# Nanobody changes against the RelE toxin of Methanosphaera cuniculi

The surface covered by this nanobody (VHH) combined strand and helix, with an aromatic patch, a second hydrophobic patch and scattered charges. It belongs to the addiction module toxin RelE of Methanosphaera cuniculi.

Target sequence: MVKNTENYSFRYDEQFCKEFNKIIKKRKCPSLKEDFELFKKDIIDDFDEGKLPKKYHRIAGLDSCVTVPAFIVKDFRCHGIKRGKKSGFRIVFLLLDSEVFYFTEIYYKGNKEIEDKERINKLFRNRRK

Starting nanobody: QVQLVESGGGVVQPGRSLRLSCAASGSISNIDEMGWYRQAPGKQRELVASISTSADFTNYADSVKGRFTISRDNSKNTMYLQMNSLKPEDTAVYYCYAAPKLVGGSTSRRDDYYWGQGTQVTVSS

Predicted structure:
Amino acid sequence: MVKNTENYSFRYDEQFCKEFNKIIKKRKCPSLKEDFELFKKDIIDDFDEGKLPKKYHRIAGLDSCVTVPAFIVKDFRCHGIKRGKKSGFRIVFLLLDSEVFYFTEIYYKGNKEIEDKERINKLFRNRRK
Amino acid sequence: QVQLVESGGGVVQPGRSLRLSCAASGSISNIDEMGWYRQAPGKQRELVASISTSADFTNYADSVKGRFTISRDNSKNTMYLQMNSLKPEDTAVYYCYAAPKLVGGSTSRRDDYYWGQGTQVTVSS
């Protein structure tokens, strides 16, 4: 009966936004906006329940300055794809303060094999120069 | 330092529309989200809508979905809230806010937000 968290919010990295819009513009997933809204509802439910489904893969190999968990989702569904068929899109996010889903990257696996870990590292390194 | 100046509030009849504006100035390159909260007398301040600064990502409270639309004009550094089909329960002081980008191991915290002065919206016959 007791909820583990009260509210979640969503924040979006600038590069994530550019990638998201490019997918729409190229018509690789025309329903992306609707599908992403459904995904955001699912992620809240999944994290609110206290047990994490297997579809959220922890990202390893990040710099030690990254003090929050990072995840990649490999089974994001595009509505125009048959049920049970993976869309090929990968979504990367951080969970900040157990409350904020910070989306860092979205890409198609056919164009890119692994997530951009350096993008994540830079968010926490900030003044390394 | 970011300064936010709201405008566009007023008194309107139910079913009518209003458009709120929030002009931003100062260190606005450090902001990755803007949006609106509202507070009615005797109630807690609640999120109404938000928009990312570099894309069309928006969030809306369930109570305003389909009626309110948030948008930005980057050439004027101004955010808008179009409020259609207004209801008496939309009556509140509306505050715009701006959220700083994630910096140096810091998390996004509402204590670090910049806030406008608030603008009154009253929906009554």

Numbering is sequential along each chain rather than by an antibody scheme. Every structure and effect described here was computed, not measured. Each mutant was built on, and compared with, the best design so far, called the baseline.

## p.Glu33Gln + p.Thr107Ser

Glu33 in CDR1 grazed target Phe10 and Arg11, and Thr107 in CDR3 lay against target Leu96. Predicted affinity was higher, and this mutant became the baseline. Gln33 hydrogen-bonded to the Phe10 backbone, plausibly because an amide can donate a bond where a carboxylate cannot. Ser107 only brushed Arg11, while binder Ser108 took over Leu96 and Arg109 gained a backbone hydrogen bond with target Asp97. Either change may have helped.

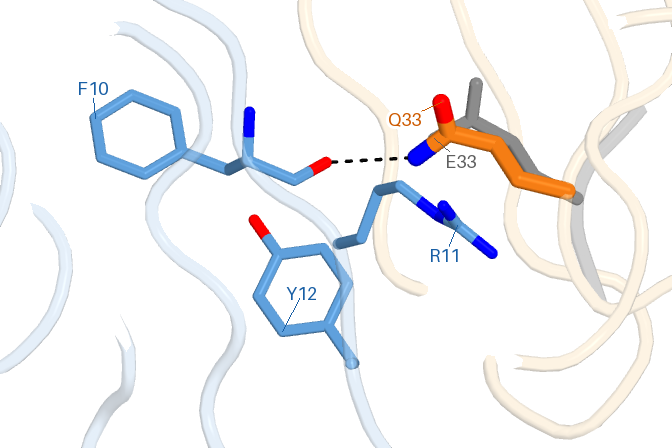
p.Glu33Gln by target Phe10, Arg11 and Tyr12, with the old side chain gray, the new one orange and target residues blue. Dashes in these pictures mark polar contacts in a single prediction; the text follows the consensus of the predictions, so the two can differ.

## p.Ala55Gln + p.Lys101Trp

Ala55 in CDR2 rested on target Cys17, and Lys101 in CDR3 formed a salt bridge with target Glu14. The pair was predicted to diminish binding sharply. No reliable pose emerged. Tryptophan cannot form that bridge, and glutamine may have crowded the helix carrying Cys17.

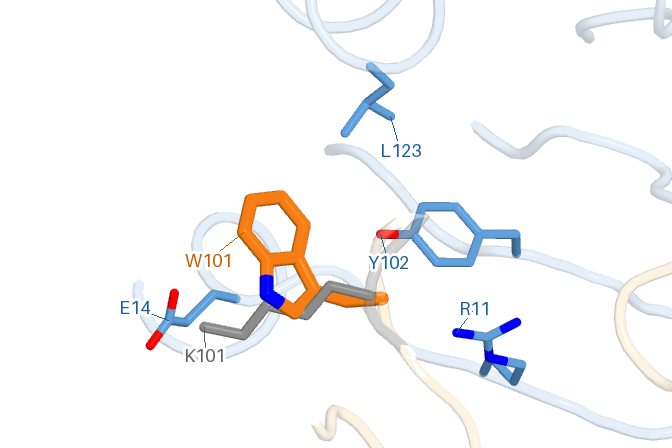
p.Lys101Trp overlaid on the earlier pose, near target Arg11, Glu14, Tyr102 and Leu123.

## p.Phe57Leu + p.Pro100Trp

Phe57 in CDR2 sat among target Tyr12, Phe16, Cys17, Phe20 and Phe36, while Pro100 in CDR3 made a backbone hydrogen bond with target Arg11. These changes were predicted to boost binding, and both were carried forward.

Leu57 still met Tyr12, Phe20 and Phe36. Trp100 kept the backbone bond and added packing against target Arg128. Binder Ser54 now reached Cys17 and Asn21, and Asp56 paired with target Lys33, although the Lys101 bridge and the new Ser108 and Arg109 contacts disappeared. The smaller leucine perhaps let CDR2 settle closer, but its effect was not separated from the tryptophan's.

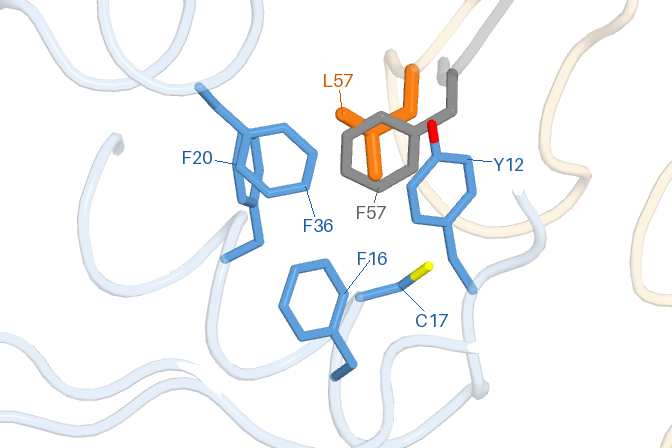
p.Phe57Leu among target Tyr12, Phe16, Cys17, Phe20 and Phe36.

## p.Leu57Asn + p.Val103Leu

Leu57 occupied the aromatic patch, and Val103 in CDR3 leaned on target Arg128. Predicted affinity fell steeply, and the mutant could not be placed with confidence. Asparagine is close to leucine in size but polar, so it probably suited the aromatic rings poorly. The larger residue at 103 may also have contributed.

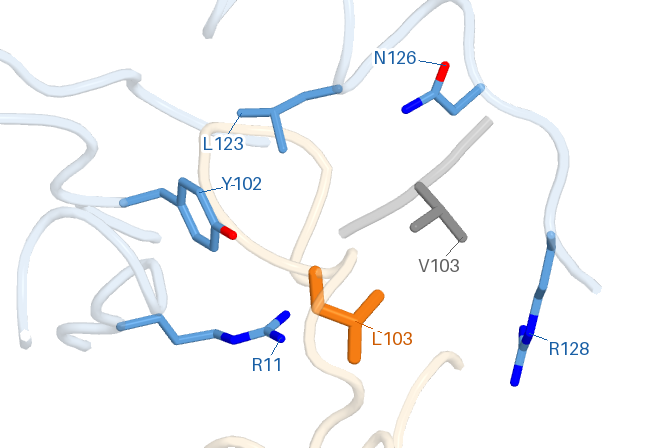
p.Val103Leu overlaid on the earlier pose, near target Arg11, Tyr102, Leu123, Asn126 and Arg128.

## p.Ala55Leu + p.Gly104Leu

Ala55 touched target Cys17, and Gly104 in CDR3 shared backbone hydrogen bonds with target Leu123 and Asn126. The mutant had lower predicted affinity. In a shifted pose, Leu55 entered the aromatic patch and Leu104 met target Tyr102, Leu123 and Phe124. However, the binder lost the Asp56 salt bridge, the Asn59 bond to Tyr12 and the Trp100 packing. The added bulk apparently bought hydrophobic contact at the expense of the existing fit.

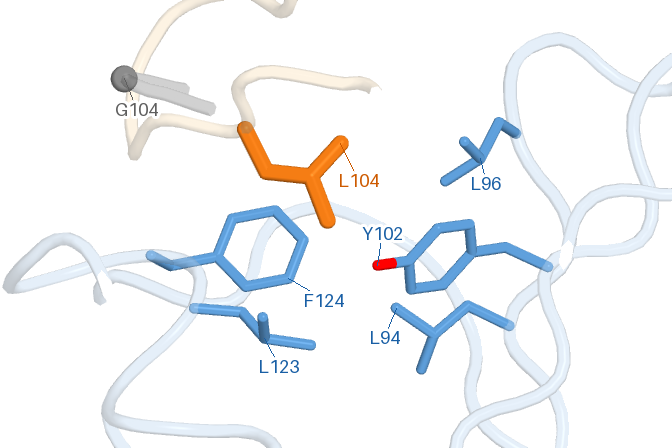
p.Gly104Leu, with the old binder laid onto the new pose, near target Leu94, Leu96, Tyr102, Leu123 and Phe124.

## p.Ala55Pro + p.Asp56Lys

These CDR2 neighbours contacted target Cys17 and Lys33, respectively, the latter through a salt bridge. Much weaker binding was predicted, with no dependable pose. Lysine would put a positive charge opposite Lys33, and proline could have distorted the loop.

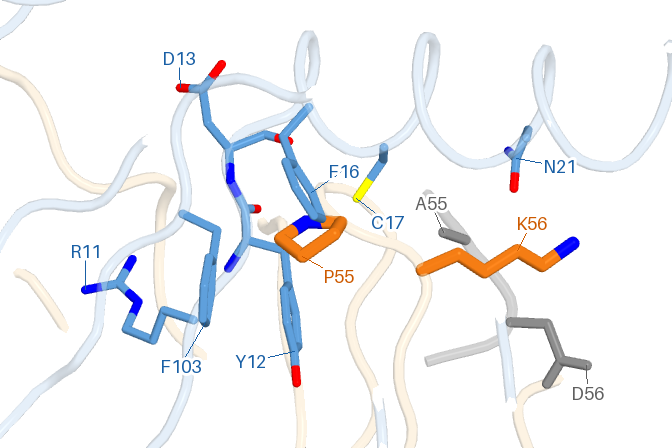
p.Ala55Pro + p.Asp56Lys overlaid on the earlier pose, with target Tyr12, Phe16, Cys17 and Asn21 among the residues drawn.

## p.Leu102Trp + p.Val103Glu

In CDR3, Leu102 nestled against target Tyr102 and Leu123, and Val103 against Arg128. Together the changes were predicted to diminish binding greatly. The model found no convincing arrangement. Tryptophan may have been too large for the second hydrophobic patch, and any attraction between glutamate and Arg128 evidently did not compensate.

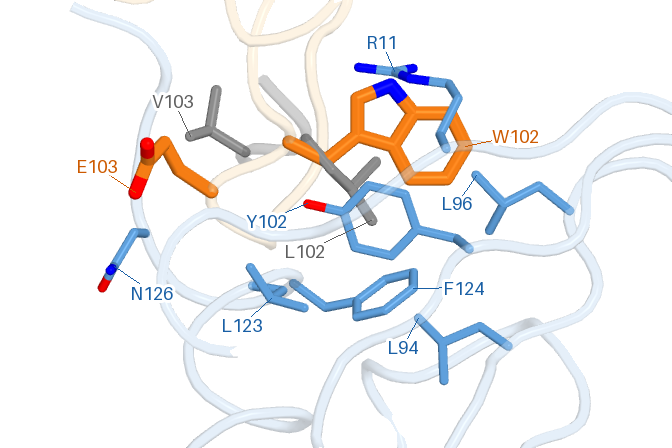
p.Leu102Trp + p.Val103Glu overlaid on the earlier pose, with target Leu96, Tyr102, Leu123 and Phe124 among the residues drawn.

## p.Ser52Asn + p.Leu57Ile

Ser52 in CDR2 skimmed target Tyr12 and Cys17, near Leu57 in the aromatic patch. Predicted affinity was far lower, and the pose was uncertain. Isoleucine branches nearer the backbone than leucine and may have fitted the rings badly, while asparagine needs more room than serine.

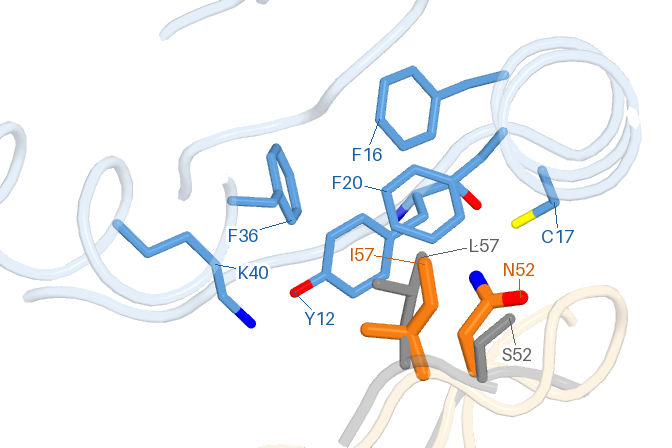
p.Ser52Asn + p.Leu57Ile overlaid on the earlier pose, near target Tyr12, Phe16, Cys17, Phe20, Phe36 and Lys40.

## p.Asp56Trp + p.Leu102Met

Asp56 paired with target Lys33, and binder Leu102 lay on target Tyr102 and Leu123. A large drop in affinity was predicted. Trp56 found no stable partner, whereas Met102 extended its packing to target Leu96 and Phe124. Binder Trp100 and Tyr114 both lost Arg128. The missing salt bridge is a plausible cause, though methionine may also have disturbed CDR3.

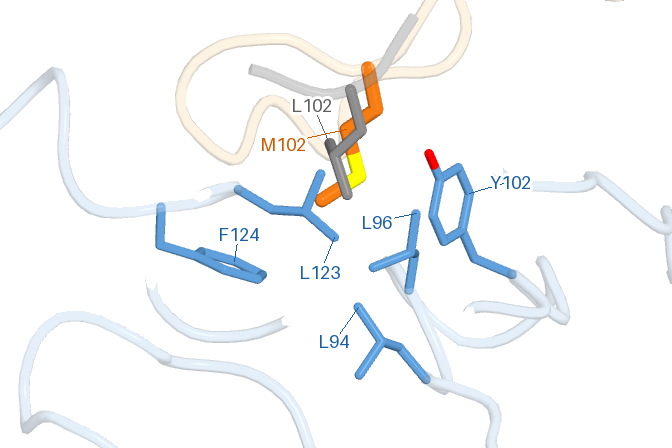
p.Leu102Met beside target Leu94, Leu96, Tyr102, Leu123 and Phe124.

## p.Asn59Phe + p.Arg109Met

Asn59 in CDR2 lay on target Phe10 and hydrogen-bonded to Tyr12 and Lys40, while Arg109 in CDR3 hardly reached target Asp97. This mutant fell far below the baseline in predicted affinity. It had no trustworthy pose. Position 59 seems the likelier cause, since a phenyl ring adds bulk and can make neither hydrogen bond.

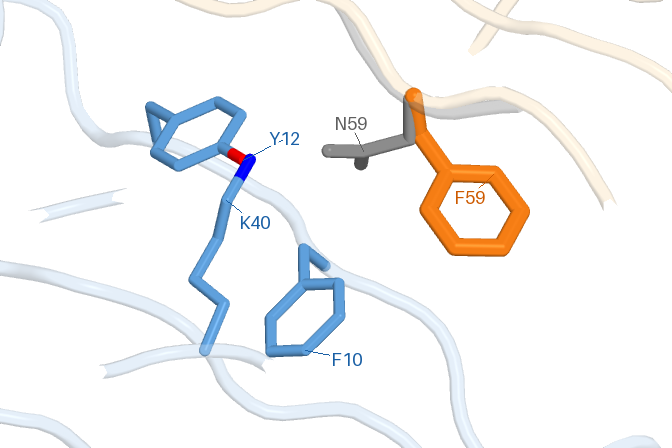
p.Asn59Phe overlaid on the earlier pose, near target Phe10, Tyr12 and Lys40.

## p.Leu57Met + p.Gly104Ser

Leu57 contacted target Tyr12, Phe20 and Phe36, and Gly104 bonded to the target backbone at Leu123 and Asn126. The changes were predicted to diminish binding. Met57 kept all three aromatic partners, but Ser104 held no steady contact. The pose shifted, CDR3 gained backbone bonds with target Arg127, and Ser54 lost Cys17 and Asn21. As with leucine at 104, a side chain may have prevented the close backbone approach that glycine allowed.

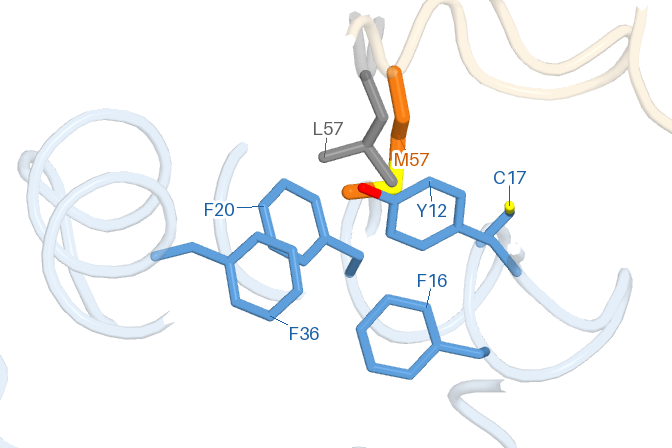
p.Leu57Met among target Tyr12, Phe16, Cys17, Phe20 and Phe36.

## p.Ser54Tyr + p.Ala55Arg

Both small CDR2 residues touched target Cys17, and Ser54 also made a backbone hydrogen bond with Asn21. Predicted affinity was much lower, without a credible pose. Two large side chains probably overfilled the space against this helix, and every replacement of Ala55 had now come in a mutant predicted to bind less well.

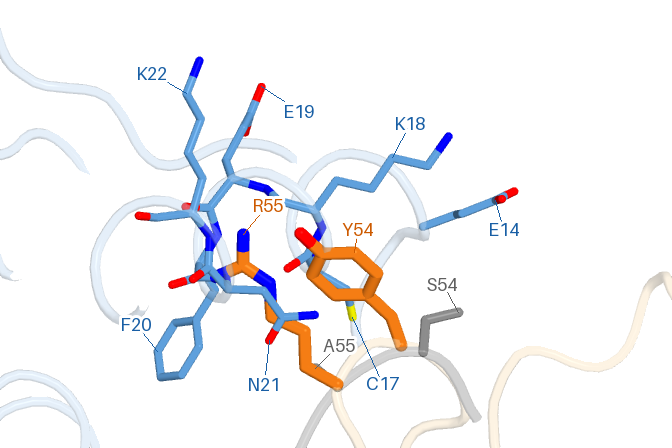
p.Ser54Tyr + p.Ala55Arg overlaid on the earlier pose, with target Glu14, Cys17, Lys18 and Asn21 among the residues drawn.

## p.Thr58Arg + p.Asn59Val

Thr58 in CDR2 made a backbone hydrogen bond with target Lys40, and Asn59 bonded to both Lys40 and Tyr12. The prediction was a severe loss of affinity. The pose moved, leaving Arg58 only grazing target Glu37 and Val59 only grazing Tyr12 and Lys40. CDR3 also lost its hold on Asn126 and Arg128. Valine's side chain cannot hydrogen-bond, and arginine may have been repelled by Lys40.

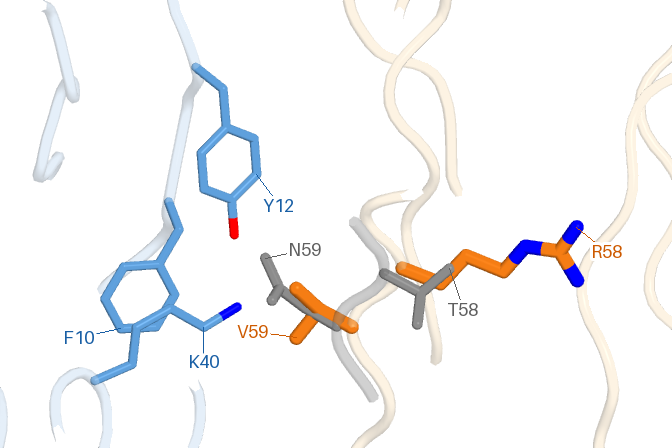
p.Thr58Arg + p.Asn59Val near target Phe10, Tyr12 and Lys40.

## p.Gln33Leu + p.Ser54Lys

Gln33 bonded to the backbone of target Phe10, and Ser54 contacted Cys17 and Asn21. This combination was predicted to diminish binding heavily, and no pose could be trusted. Leucine lacks the amide that met the strand, and lysine would bring positive charge near target Lys18. Either could explain the result.

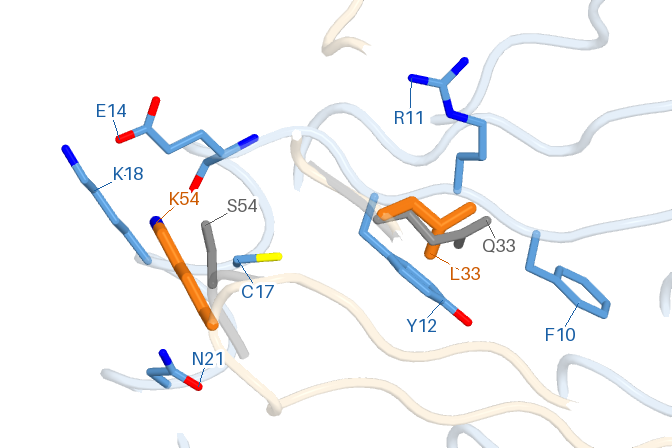
p.Gln33Leu + p.Ser54Lys overlaid on the earlier pose, with target Phe10, Glu14, Cys17, Lys18 and Asn21 among the residues drawn.

## p.Leu57Ile + p.Tyr114Leu

Leu57 sat in the aromatic patch, and Tyr114 in CDR3 hydrogen-bonded to target Arg128. Predicted affinity dropped far below the baseline's. As in the earlier Ile57 mutant, the pose was unresolved, which strengthened the suspicion that branching next to the backbone fits poorly here. Leucine at 114 also removed the tyrosine hydroxyl, so isoleucine's role remained unproven.

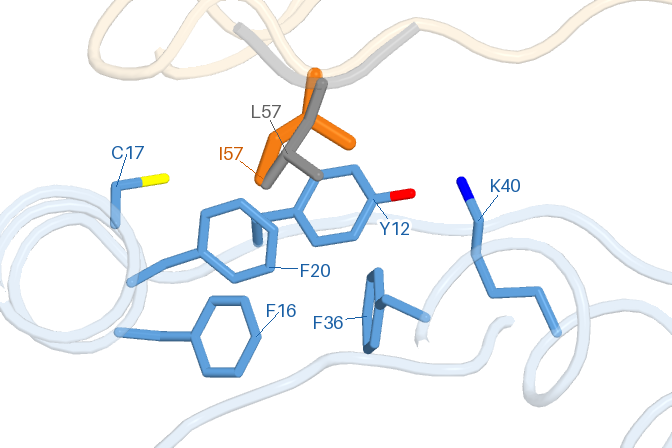
p.Leu57Ile overlaid on the earlier pose, near target Tyr12, Phe16, Cys17, Phe20, Phe36 and Lys40.

## p.Ser54Asp + p.Asn59Arg

Ser54 met target Cys17 and Asn21, while Asn59 met Phe10, Tyr12 and Lys40. Lower affinity was predicted. The nanobody adopted a different pose, with Asp54 making no lasting contact and Arg59 lying on target Pro30 and Ser31 and pairing with Glu34. A long cation probably could not stay beside Lys40, and aspartate may have been unwelcome near target Glu14.

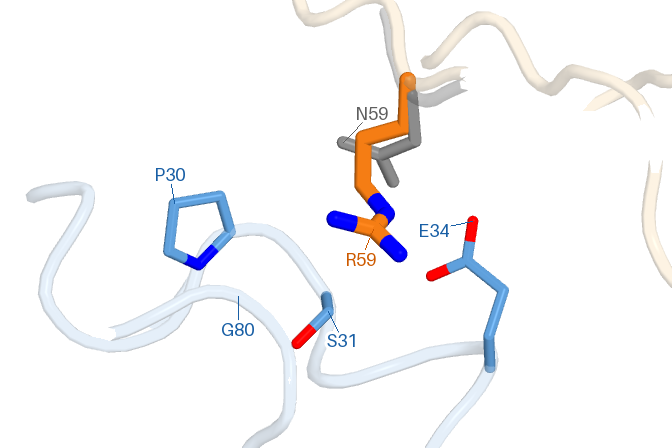
p.Asn59Arg, with the old binder laid onto the new pose, near target Pro30, Ser31, Glu34 and Gly80.

## p.Ser54Leu + p.Asn59Asp

Ser54 again started against target Cys17 and Asn21, and Asn59 against Phe10, Tyr12 and Lys40. Predicted affinity was higher, making this mutant the baseline.

Leu54 kept serine's contacts and added packing on target Glu14. Asp59 kept Phe10 and the Tyr12 hydrogen bond and formed a salt bridge with Lys40, despite the like charge of target Glu37 nearby. The Thr58 backbone bond was lost, as was the packing of Trp100 and Val103 on Arg128. Better helix coverage and the new charge pair probably outweighed those losses, in unknown proportions.

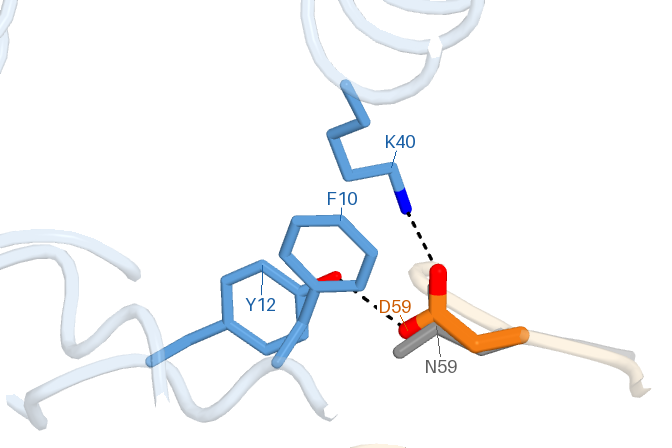
p.Asn59Asp beside target Phe10, Tyr12 and Lys40.

## p.Leu54Val + p.Asp59Asn

Leu54 covered target Glu14 and Cys17 and bonded to Asn21 through the backbone, while Asp59 engaged Phe10, Tyr12 and Lys40. The changes were predicted to diminish binding, and the baseline stood. Val54 kept leucine's partners and Val103 regained Arg128, but Asn59 retained only its packing on Phe10. This suggested that the negative charge mattered, although valine's smaller surface could also have contributed.

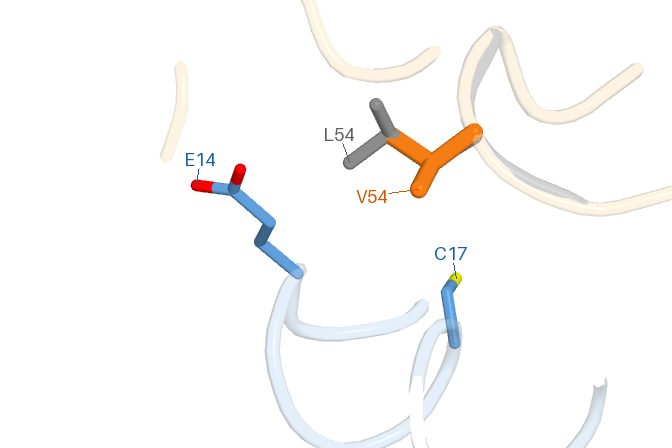
p.Leu54Val beside target Glu14 and Cys17.

## The final design and what the target favors

The best design carried p.Glu33Gln + p.Ser54Leu + p.Phe57Leu + p.Asn59Asp + p.Pro100Trp + p.Thr107Ser. Its predicted affinity was far higher than the starting nanobody's, and its interface was modelled with confidence.

Final nanobody: QVQLVESGGGVVQPGRSLRLSCAASGSISNIDQMGWYRQAPGKQRELVASISTLADLTDYADSVKGRFTISRDNSKNTMYLQMNSLKPEDTAVYYCYAAWKLVGGSSSRRDDYYWGQGTQVTVSS

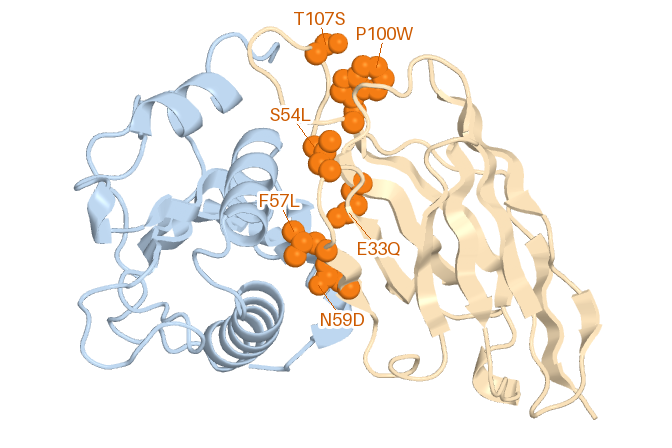
The final complex, with the target pale blue, the binder pale orange and side chains that differ from the start as orange spheres.

Because the changes came in pairs, preferences at single positions remain inferences. The predictions favored an interface centred on CDR2, with leucine at 57 against target Tyr12, Phe20 and Phe36, and leucine at 54 and a small alanine at 55 against Cys17. They favored aspartates at 56 and 59, facing target Lys33 and Lys40.

Along the target strand, the favored design placed framework Leu47 on Ser9, the Gln33 amide on the Phe10 backbone, and Asp32 and the Trp100 backbone on Arg11. In CDR3, Lys101 again paired with target Glu14, and Leu102 rested on target Tyr102. Packing on Arg128 appeared dispensable.

The predictions argued against replacing Ala55 or Gly104 with anything larger, against tyrosine or a charge at 54, and against asparagine, isoleucine or methionine at 57. Above all, they favored keeping leucine in the aromatic patch and avoiding positive or hydrophobic side chains at 56 and 59, where the target presents its lysines.